# Shaping an antibody interface on the RecR Toprim domain

The starting design was an antibody Fv with no reliably predicted way of sitting on its target, the Toprim domain of recombination protein RecR from Acidothermus cellulolyticus.

Target sequence: TVLCVVEEPKDVVAIEKTREFHGRYHVLGGAISPIDGIGPDDLRIRELLQRLADGTVKELILATDPNLEGEATATYLARLVKPLGVRVTRLASGLP

Starting design: VH: QVQLVQSGAEVKKPGASVKVSCKAFGYTFTDQVMHWVRQAPGQGLEWVGWIDAYNGKTNYAQKFQGRVTMTRDTSISTAYMELSRLRSDDTAVYYCARMGIGSGGFHIWGQGTMVTVSS VL: DIQMTQSPSSVSASVGDRVTIACRASESVDSLLNWYQQRPGKAPQLLIYADTKRASGVPSRFSGSGSGTDFTLTINSLQPEDFATYYCQQLNRPPFTFGGGTKLEIK

Predicted structure:
């Protein structure tokens, strides 16, 4: 199963409109932002790990926004999740 | 079929270094993280660290920081663990291990490499 | 670091017995507790992951239970091939520490 990680609920709608993804979503509730004082503990990352623990998720697609905060979040998640045996893909440049 | 094949047993003197290899078969090597675990004779399992085969980044247990170096050669799908300034208590079987896809556990283990440090 | 404490360190039991092995973590482990079996001279084999889920090919006589900091591996109707050492492991955060092991001896 493939799980797509997004920052906000509205991102789910945007990706669904492409009609190219048929997996499940995990909504983080934001992105890591040192300027705004938002760290990993402020996001639904613990919940993500719990979803991965059952072993049914084989691939995680990191679809955070293509900006500094979104890339920092994707990098953090990849380092956290890849050692647990989940294939990690960053959403390609140029896609909505 | 996924398989990890390790280099052969080594005998070293204290103060020397050892480099153990782990060749991966049956999967895309750069898609996965390789873990290293050791076991002294008659003792339990001890996690040493991991290396991301894609970008070469590592994470080592603090006990080994400064003495362990993990590398990989993507052209031959091989991970390496080098341990320097060997002591007699580094005598152990060293395993490479990989998580099963989506399992959350070490499904795939190498056969182990015995490293003996004799003083 | 998260310390993993196993008990007992060894246990003797007969074929057909029910055996339980305990593992305690020094802090909560969020659904990322594994159990391994290691037969003498062999690499470890994954038995249980995510606290309670059996790995593929693992007989139903093996079960994992517990949550938070306290976990149990249970072997119902012990078989001769179950003579081995058992380890718990947490994957909550690096270093991914193991328990000290429980050696199961069959009498």
């Amino acid at each position: 199963t493939v799980l797509c990680v997004v920052e906000e609920p509205k991102d789910v709608v945007a990706i669904e409109k492409t009609r190219e993804f048929h997996g499940r979503y995990h909504v983080l509730g934001g992105a890591i932002s040192p300027i705004d004082g938002i760290g990993p503990d402020d996001l639904r990352i613990r919940e993500l790990l719990q979803r991965l623990a059952d072993g049914t998720v084989k691939e995680l697609i990191l679809a955070t926004d293509p900006n500094l905060e979104g890339e920092a979040t994707a990098t953090y998640l990849a380092r956290l999740v890849k050692p647990l045996g989940v294939r990690v893909t960053r959403l390609a440049s140029g896609l909505p | 079929q996924v398989q990890l094949v390790q280099s052969g047993a080594e005998v070293k003197k204290p103060g020397a270094s050892v480099k153990v290899s782990c060749k991966a078969f049956g999967y895309t090597f750069t898609d996965q993280v390789m873990h290293w675990v050791r076991q002294a004779p008659g003792q339990g399992l001890e996690w040493v660290g991991w290396i991301d085969a894609y970008n070469g980044k590592t994470n080592y247990a603090q006990k080994f920081q400064g003495r362990v170096t993990m590398t990989r050669d993507t052209s031959i799908s091989t991970a390496y663990m080098e341990l320097s300034r060997l002591r007699s208590d580094d005598t152990a079987v060293y395993y490479c291990a990989r998580m099963g896809i989506g399992s959350g556990g070490f499904h795939i283990w190498g056969q182990g490499t015995m490293v003996t440090v004799s003083s | 670091d998260i310390q993993m404490t196993q008990s007992p360190s060894s246990v003797s039991a007969s074929v057909g017995d029910r055996v339980t092995i305990a593992c305690r973590a020094s802090e909560s482990v969020d659904s990322l507790l594994n159990w391994y079996q290691q037969r003498p001279g062999k690499a470890p084999q994954l038995l249980i992951y995510a606290d309670t889920k059996r790995a593929s090919g693992v007989p139903s006589r093996f079960s994992g239970s517990g949550s938070g900091t306290d976990f149990t591996l249970t072997i119902n109707s012990l078989q001769p091939e179950d003579f081995a050492t058992y380890y718990c492991q947490q994957l909550n955060r690096p270093p991914f520490t193991f328990g000290g092991g429980t050696k199961l001896e069959i009498k």

All structures and outcomes here were computed, and none was measured in an experiment. Antibody residues are marked VH or VL and numbered sequentially along each chain; unmarked residues belong to the target. Each trial was built on and compared with the parent sequence, the best design up to that point.

## The VH loops and CDR-L2

Trial 1, VH Met99→Trp in CDR-H3, was predicted to be deleterious. A bulky ring replaced a flexible side chain, but neither version could be placed reliably on the target, so contacts could not explain the loss.

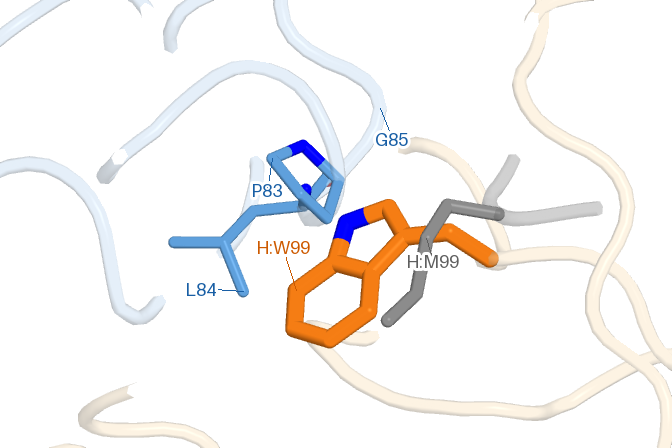
VH Met99→Trp near Pro83, Leu84 and Gly85, with the old side chain in gray, the new one in orange and target residues in blue. Here and below, any dashes link polar atoms that lie close in one sampled model; the text counts only contacts that most of the models share.

In trial 2, VL Lys53→Ala gave a predicted loss. Removing this positive charge from CDR-L2 left the antibody's placement unresolved.

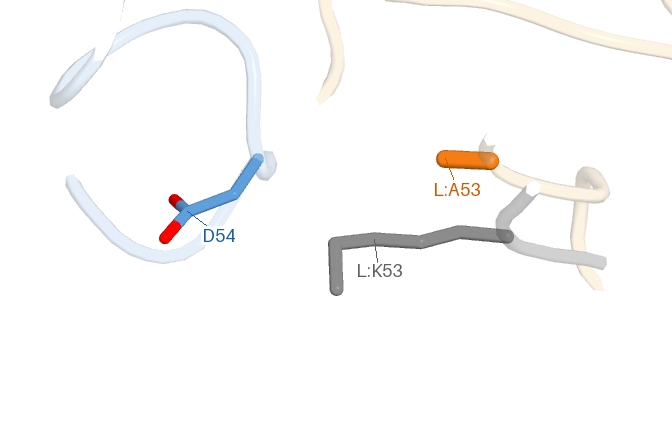
VL Lys53→Ala near target Asp54.

Trial 3 combined VH Gln32→Glu/VH Thr58→Trp/VH Gly102→His and was predicted to bind more weakly. It added charge to CDR-H1 and bulk to CDR-H2 and CDR-H3. No dependable complex emerged, and no single swap could be blamed.

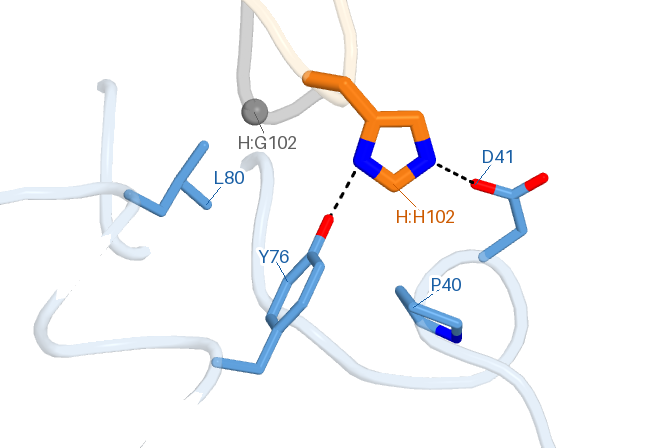
VH Gly102→His near target Pro40, Asp41, Tyr76 and Leu80, with the old binder superimposed on the new pose.

Trial 4, VH Lys57→Asp, brought a large predicted gain. The antibody now took up a well-defined position, with the new CDR-H2 aspartate forming a salt bridge to Arg79 on a target helix. Reversing the charge probably turned repulsion into attraction. This variant became the parent sequence.

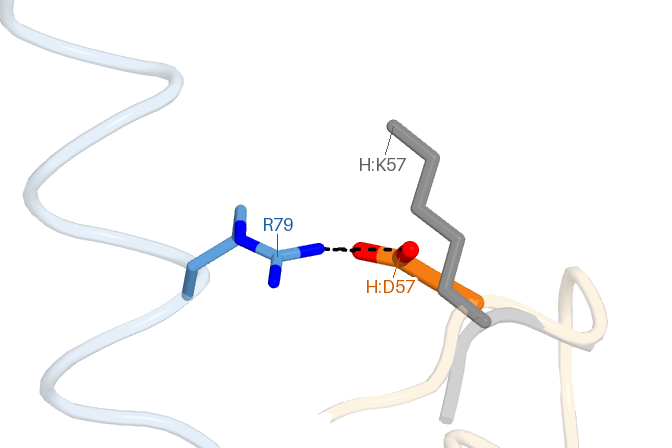
VH Lys57→Asp beside target Arg79.

## CDR-L1, CDR-L3 and the hydrophobic center

In trial 5, VL Leu32→His was predicted to be beneficial and was carried forward. The CDR-L1 leucine had rested against Leu49. Histidine kept that contact, reached Ala53 and hydrogen-bonded to the Leu49 backbone, which a hydrocarbon side chain cannot do. Nearby, VL Asp30 gained packing against Arg46, as did VL Tyr49 and VL Ala50 against Asp54, while VL Ser31 eased off Gln50 and VL Leu91 off Leu84.

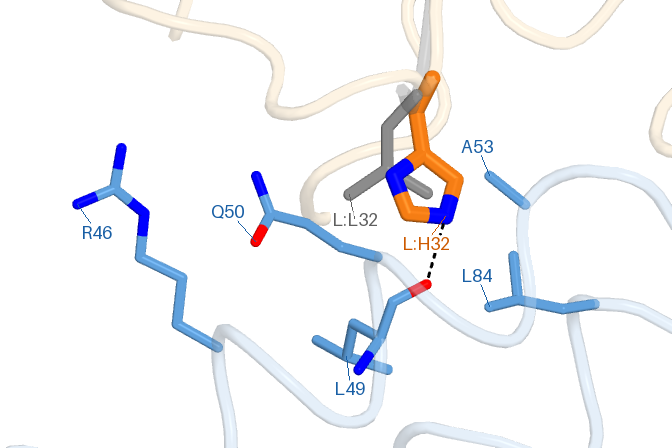
VL Leu32→His among target Arg46, Leu49, Gln50, Ala53 and Leu84.

Trial 6, VL Asn92→Val, was predicted to be strongly deleterious. The CDR-L3 asparagine had made no consistent target contact, and valine only grazed Leu49 and Leu80. However, VL Asp30 lost its packing against Arg46 and Gln50, and VL Ala50 against Asp54. The asparagine may therefore have helped to position neighboring loops.

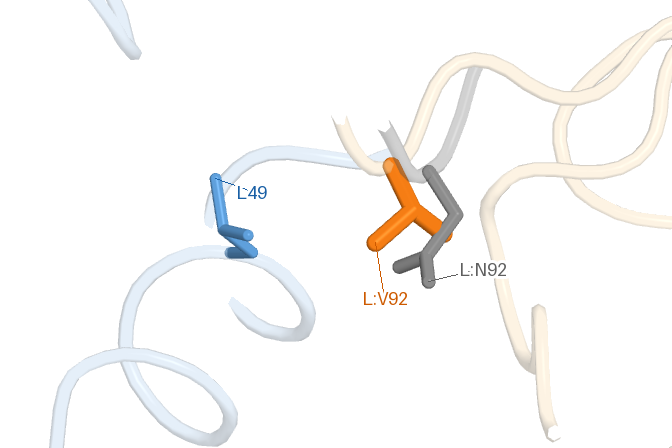
VL Asn92→Val near target Leu49.

Trial 7, VH Gly104→Leu/VL Ser31→Ala/VL His32→Leu, produced a predicted loss. VH Leu104 lay against Leu52 and Leu84, whereas glycine had only skimmed the target, and VL Ala31 settled against Gln50. Yet VL Leu32 gave up the bond to the Leu49 backbone, and packing was lost at Asp54 and Arg79. The added hydrophobic contact apparently did not compensate.

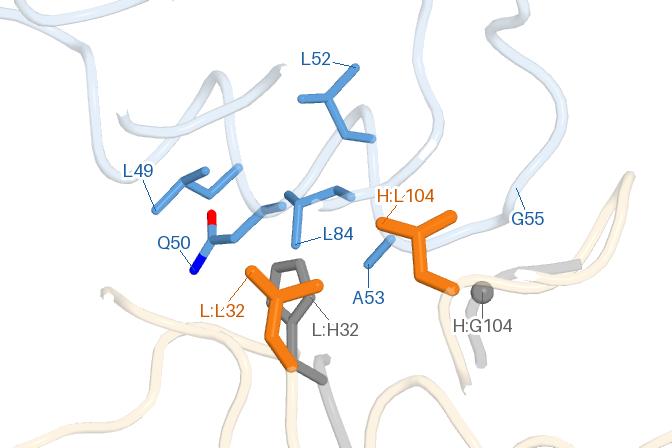
VL His32→Leu/VH Gly104→Leu with target Leu49, Leu52, Ala53 and Leu84.

The trial 8 variant, VH Val33→Leu/VH Gly104→Pro/VL His32→Leu, was predicted to bind far more weakly. VH Leu33 retained valine's contacts with Lys82 and Pro83, and the proline merely brushed the target. The Leu49 hydrogen bond and packing at Asp54 disappeared again, although VH Gly102 gained a backbone hydrogen bond to Gly85. Proline may have constrained CDR-H3 unfavorably, but its effect was not isolated.

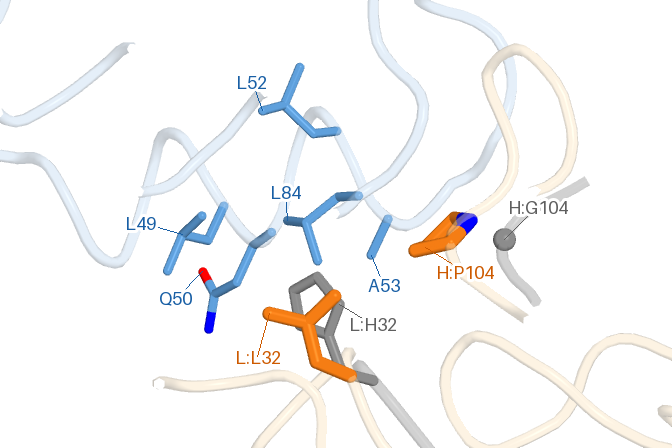
VL His32→Leu/VH Gly104→Pro with target Leu49, Leu52, Ala53 and Leu84.

## The target surface from Arg79 to Gly85

Trial 9, VH Tyr54→Glu/VH Met99→Ile/VL Asp30→Leu, was predicted to bind more tightly. Where tyrosine had lacked a stable partner, VH Glu54 formed a salt bridge with Lys82. VH Ile99 covered Leu84 and Gly85 as methionine had, while VL Leu30 still touched Arg46 but lost the salt bridge to it and the contact with Gln50. VH Gln32 also gained a hydrogen bond to the Gly85 backbone. The new charge pair was a plausible contributor, though untested alone. All three swaps entered the parent sequence.

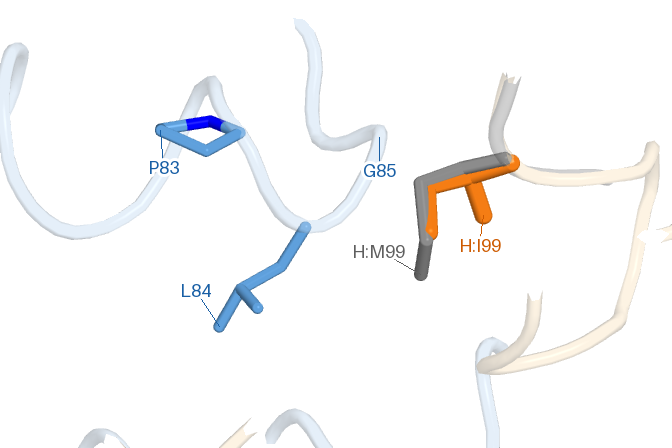
VH Met99→Ile beside target Pro83, Leu84 and Gly85.

In trial 10, VH Trp50→Thr was predicted to be deleterious. The broad indole ring had lain against Arg79 and Pro83, and threonine held neither. VH Asp57 lost its packing against Arg79 and VH Thr58 its backbone hydrogen bond to it, suggesting that tryptophan helped hold the arginine in place.

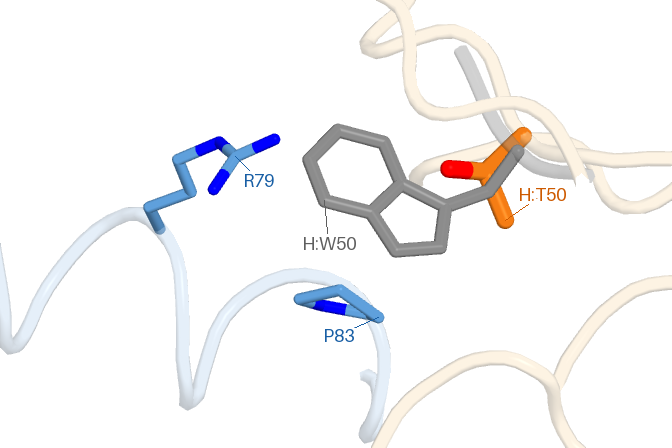
VH Trp50→Thr beside target Arg79 and Pro83.

## The target surface from Arg46 to Gly55

Trial 11, the reversion VL Leu30→Asp, was predicted to be neutral, and leucine stayed. Aspartate recovered the Arg46 salt bridge and the Gln50 contact, but VL Ser31 lost its hydrogen bond to Gln50. This even trade implied that the predicted gain in trial 9 came mainly from one or both VH swaps.

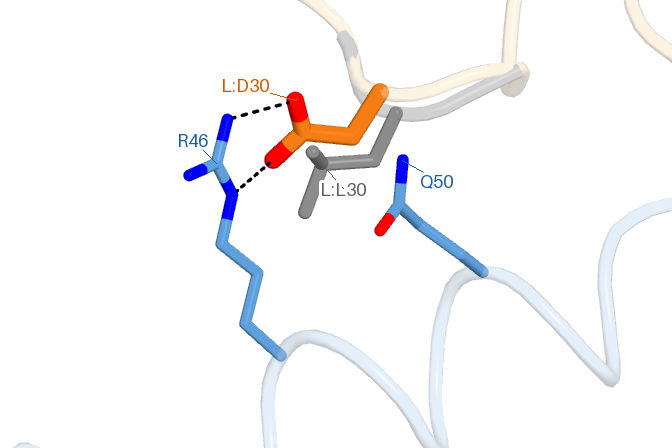
VL Leu30→Asp beside target Arg46 and Gln50.

Trial 12, VH Asn59→Tyr/VL Ser31→Tyr/VL Lys53→Arg, gave a predicted loss. VH position 59 remained at the fringe of Arg79, and VL Arg53 added a salt bridge to Asp54. VL Tyr31, however, replaced serine's hydrogen bond to Gln50 with simple packing, and VL His32 lost contact with Leu84. Those losses may have outweighed the extra charge pair.

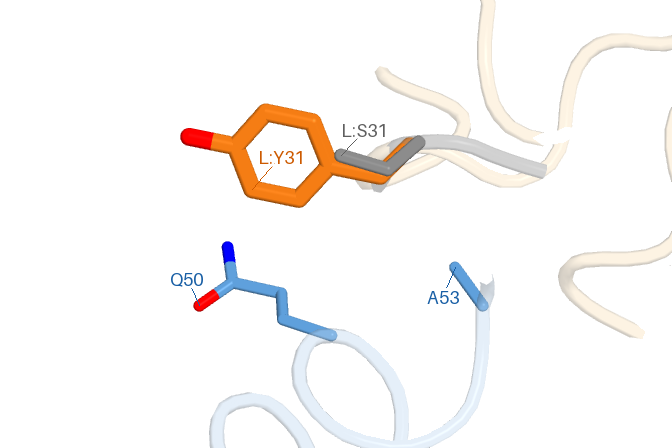
VL Ser31→Tyr near target Gln50 and Ala53.

With VL Ala50→Arg, trial 13 suffered a large predicted loss. Alanine had fitted against Ala53 and Asp54. Arginine lay against Ala53 and Gly55 without pairing with the aspartate. Across the interface, VH Gln32 let go of Gly85 and VH Asp52 lost packing against Lys82, so the long side chain probably disturbed the overall fit.

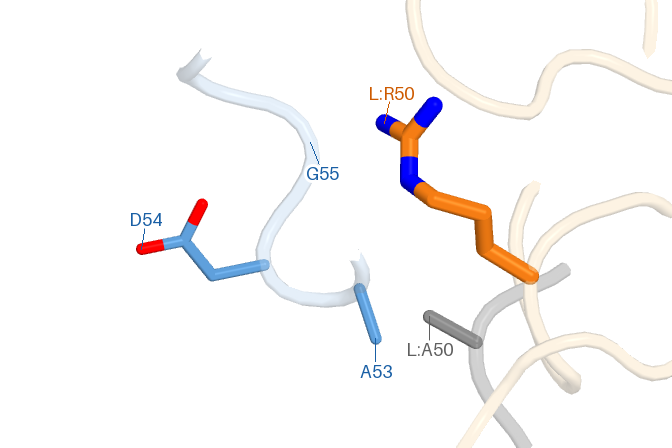
VL Ala50→Arg beside target Ala53, Asp54 and Gly55.

## The center and rim of the interface

Trial 14, VH Val33→Trp, was predicted to be strongly deleterious. Valine had nestled against Lys82 and Pro83, whereas the tryptophan variant could no longer be placed with confidence. The ring was probably too large for this CDR-H1 site.

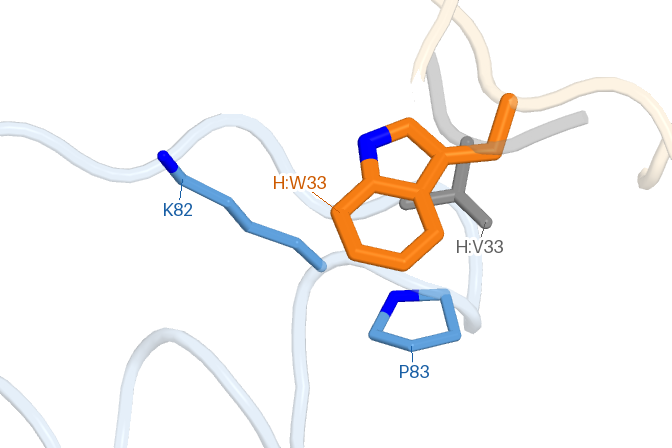
VH Val33→Trp near target Lys82 and Pro83.

In trial 15, VL His32→Trp was predicted to be neutral, so histidine was retained. Tryptophan preserved the Leu49 backbone bond and the contacts with Ala53 and Leu84. It also reached Leu52, although some VH contacts with Gly85 and Lys82 were lost. Both rings carry an NH donor, which may explain why either served.

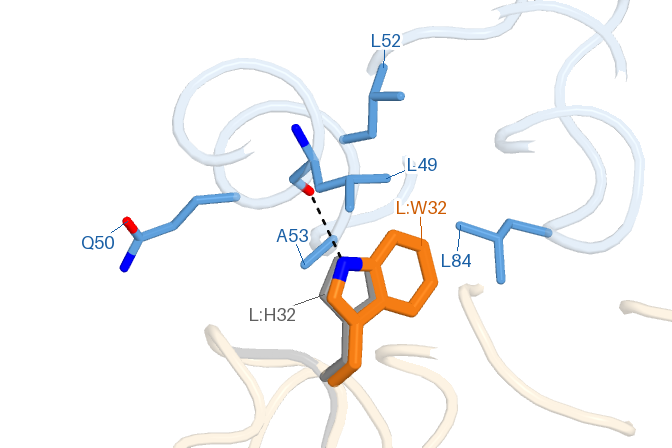
VL His32→Trp among target Leu49, Leu52, Ala53 and Leu84.

Trial 16, VH Trp50→Glu/VH Glu54→Tyr/VL Leu30→Glu, was predicted to bind far more weakly. It removed the ring lying against Arg79 and Pro83, an acid paired with Lys82 and the leucine touching Arg46. No reliable complex remained to show what the replacements did, though trial 10 suggested that losing the tryptophan contributed.

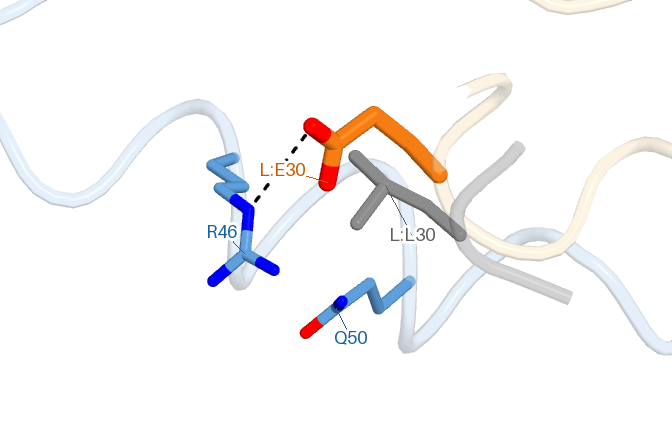
VL Leu30→Glu near target Arg46 and Gln50.

## The whole interface

The best design was that of trial 9, predicted to bind far more tightly than the start. It carried VH Tyr54→Glu/VH Lys57→Asp/VH Met99→Ile/VL Asp30→Leu/VL Leu32→His.

Final design: VH: QVQLVQSGAEVKKPGASVKVSCKAFGYTFTDQVMHWVRQAPGQGLEWVGWIDAENGDTNYAQKFQGRVTMTRDTSISTAYMELSRLRSDDTAVYYCARIGIGSGGFHIWGQGTMVTVSS VL: DIQMTQSPSSVSASVGDRVTIACRASESVLSHLNWYQQRPGKAPQLLIYADTKRASGVPSRFSGSGSGTDFTLTINSLQPEDFATYYCQQLNRPPFTFGGGTKLEIK

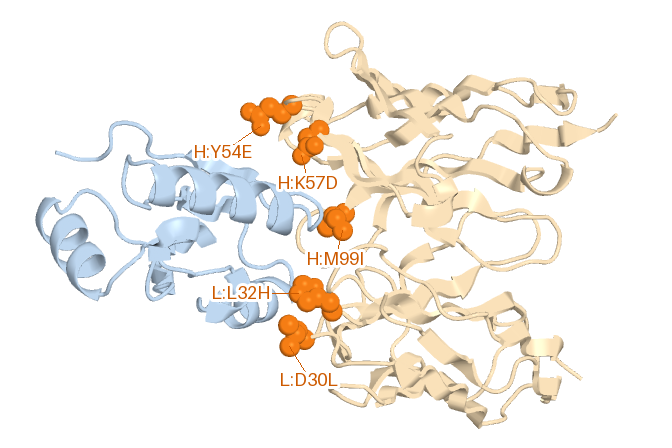
The final complex, with the target in pale blue, the binder in pale orange and side chains that differ from the start as orange spheres.

The predictions favored acidic CDR-H2 residues facing the target's basic side chains, above all VH Asp57 at Arg79, with VH Asp52 and VH Glu54 pairing with Lys82. Beside them, broad VH Trp50 and compact VH Val33 enclosed Pro83, joined by VH His35 and VL Phe96, while aliphatic VH Ile99 covered Leu84 and Gly85.

On the other helix, the predictions favored a ring at VL position 32 able to hydrogen-bond to the Leu49 backbone, together with small VL Ala50. VL position 30 accepted either leucine or aspartate. The choices they disfavored were lysine at VH position 57, much larger side chains at VH position 33 or VL position 50, loss of the VH Trp50 ring, and valine in place of VL Asn92, even though that asparagine made no lasting contact with the target.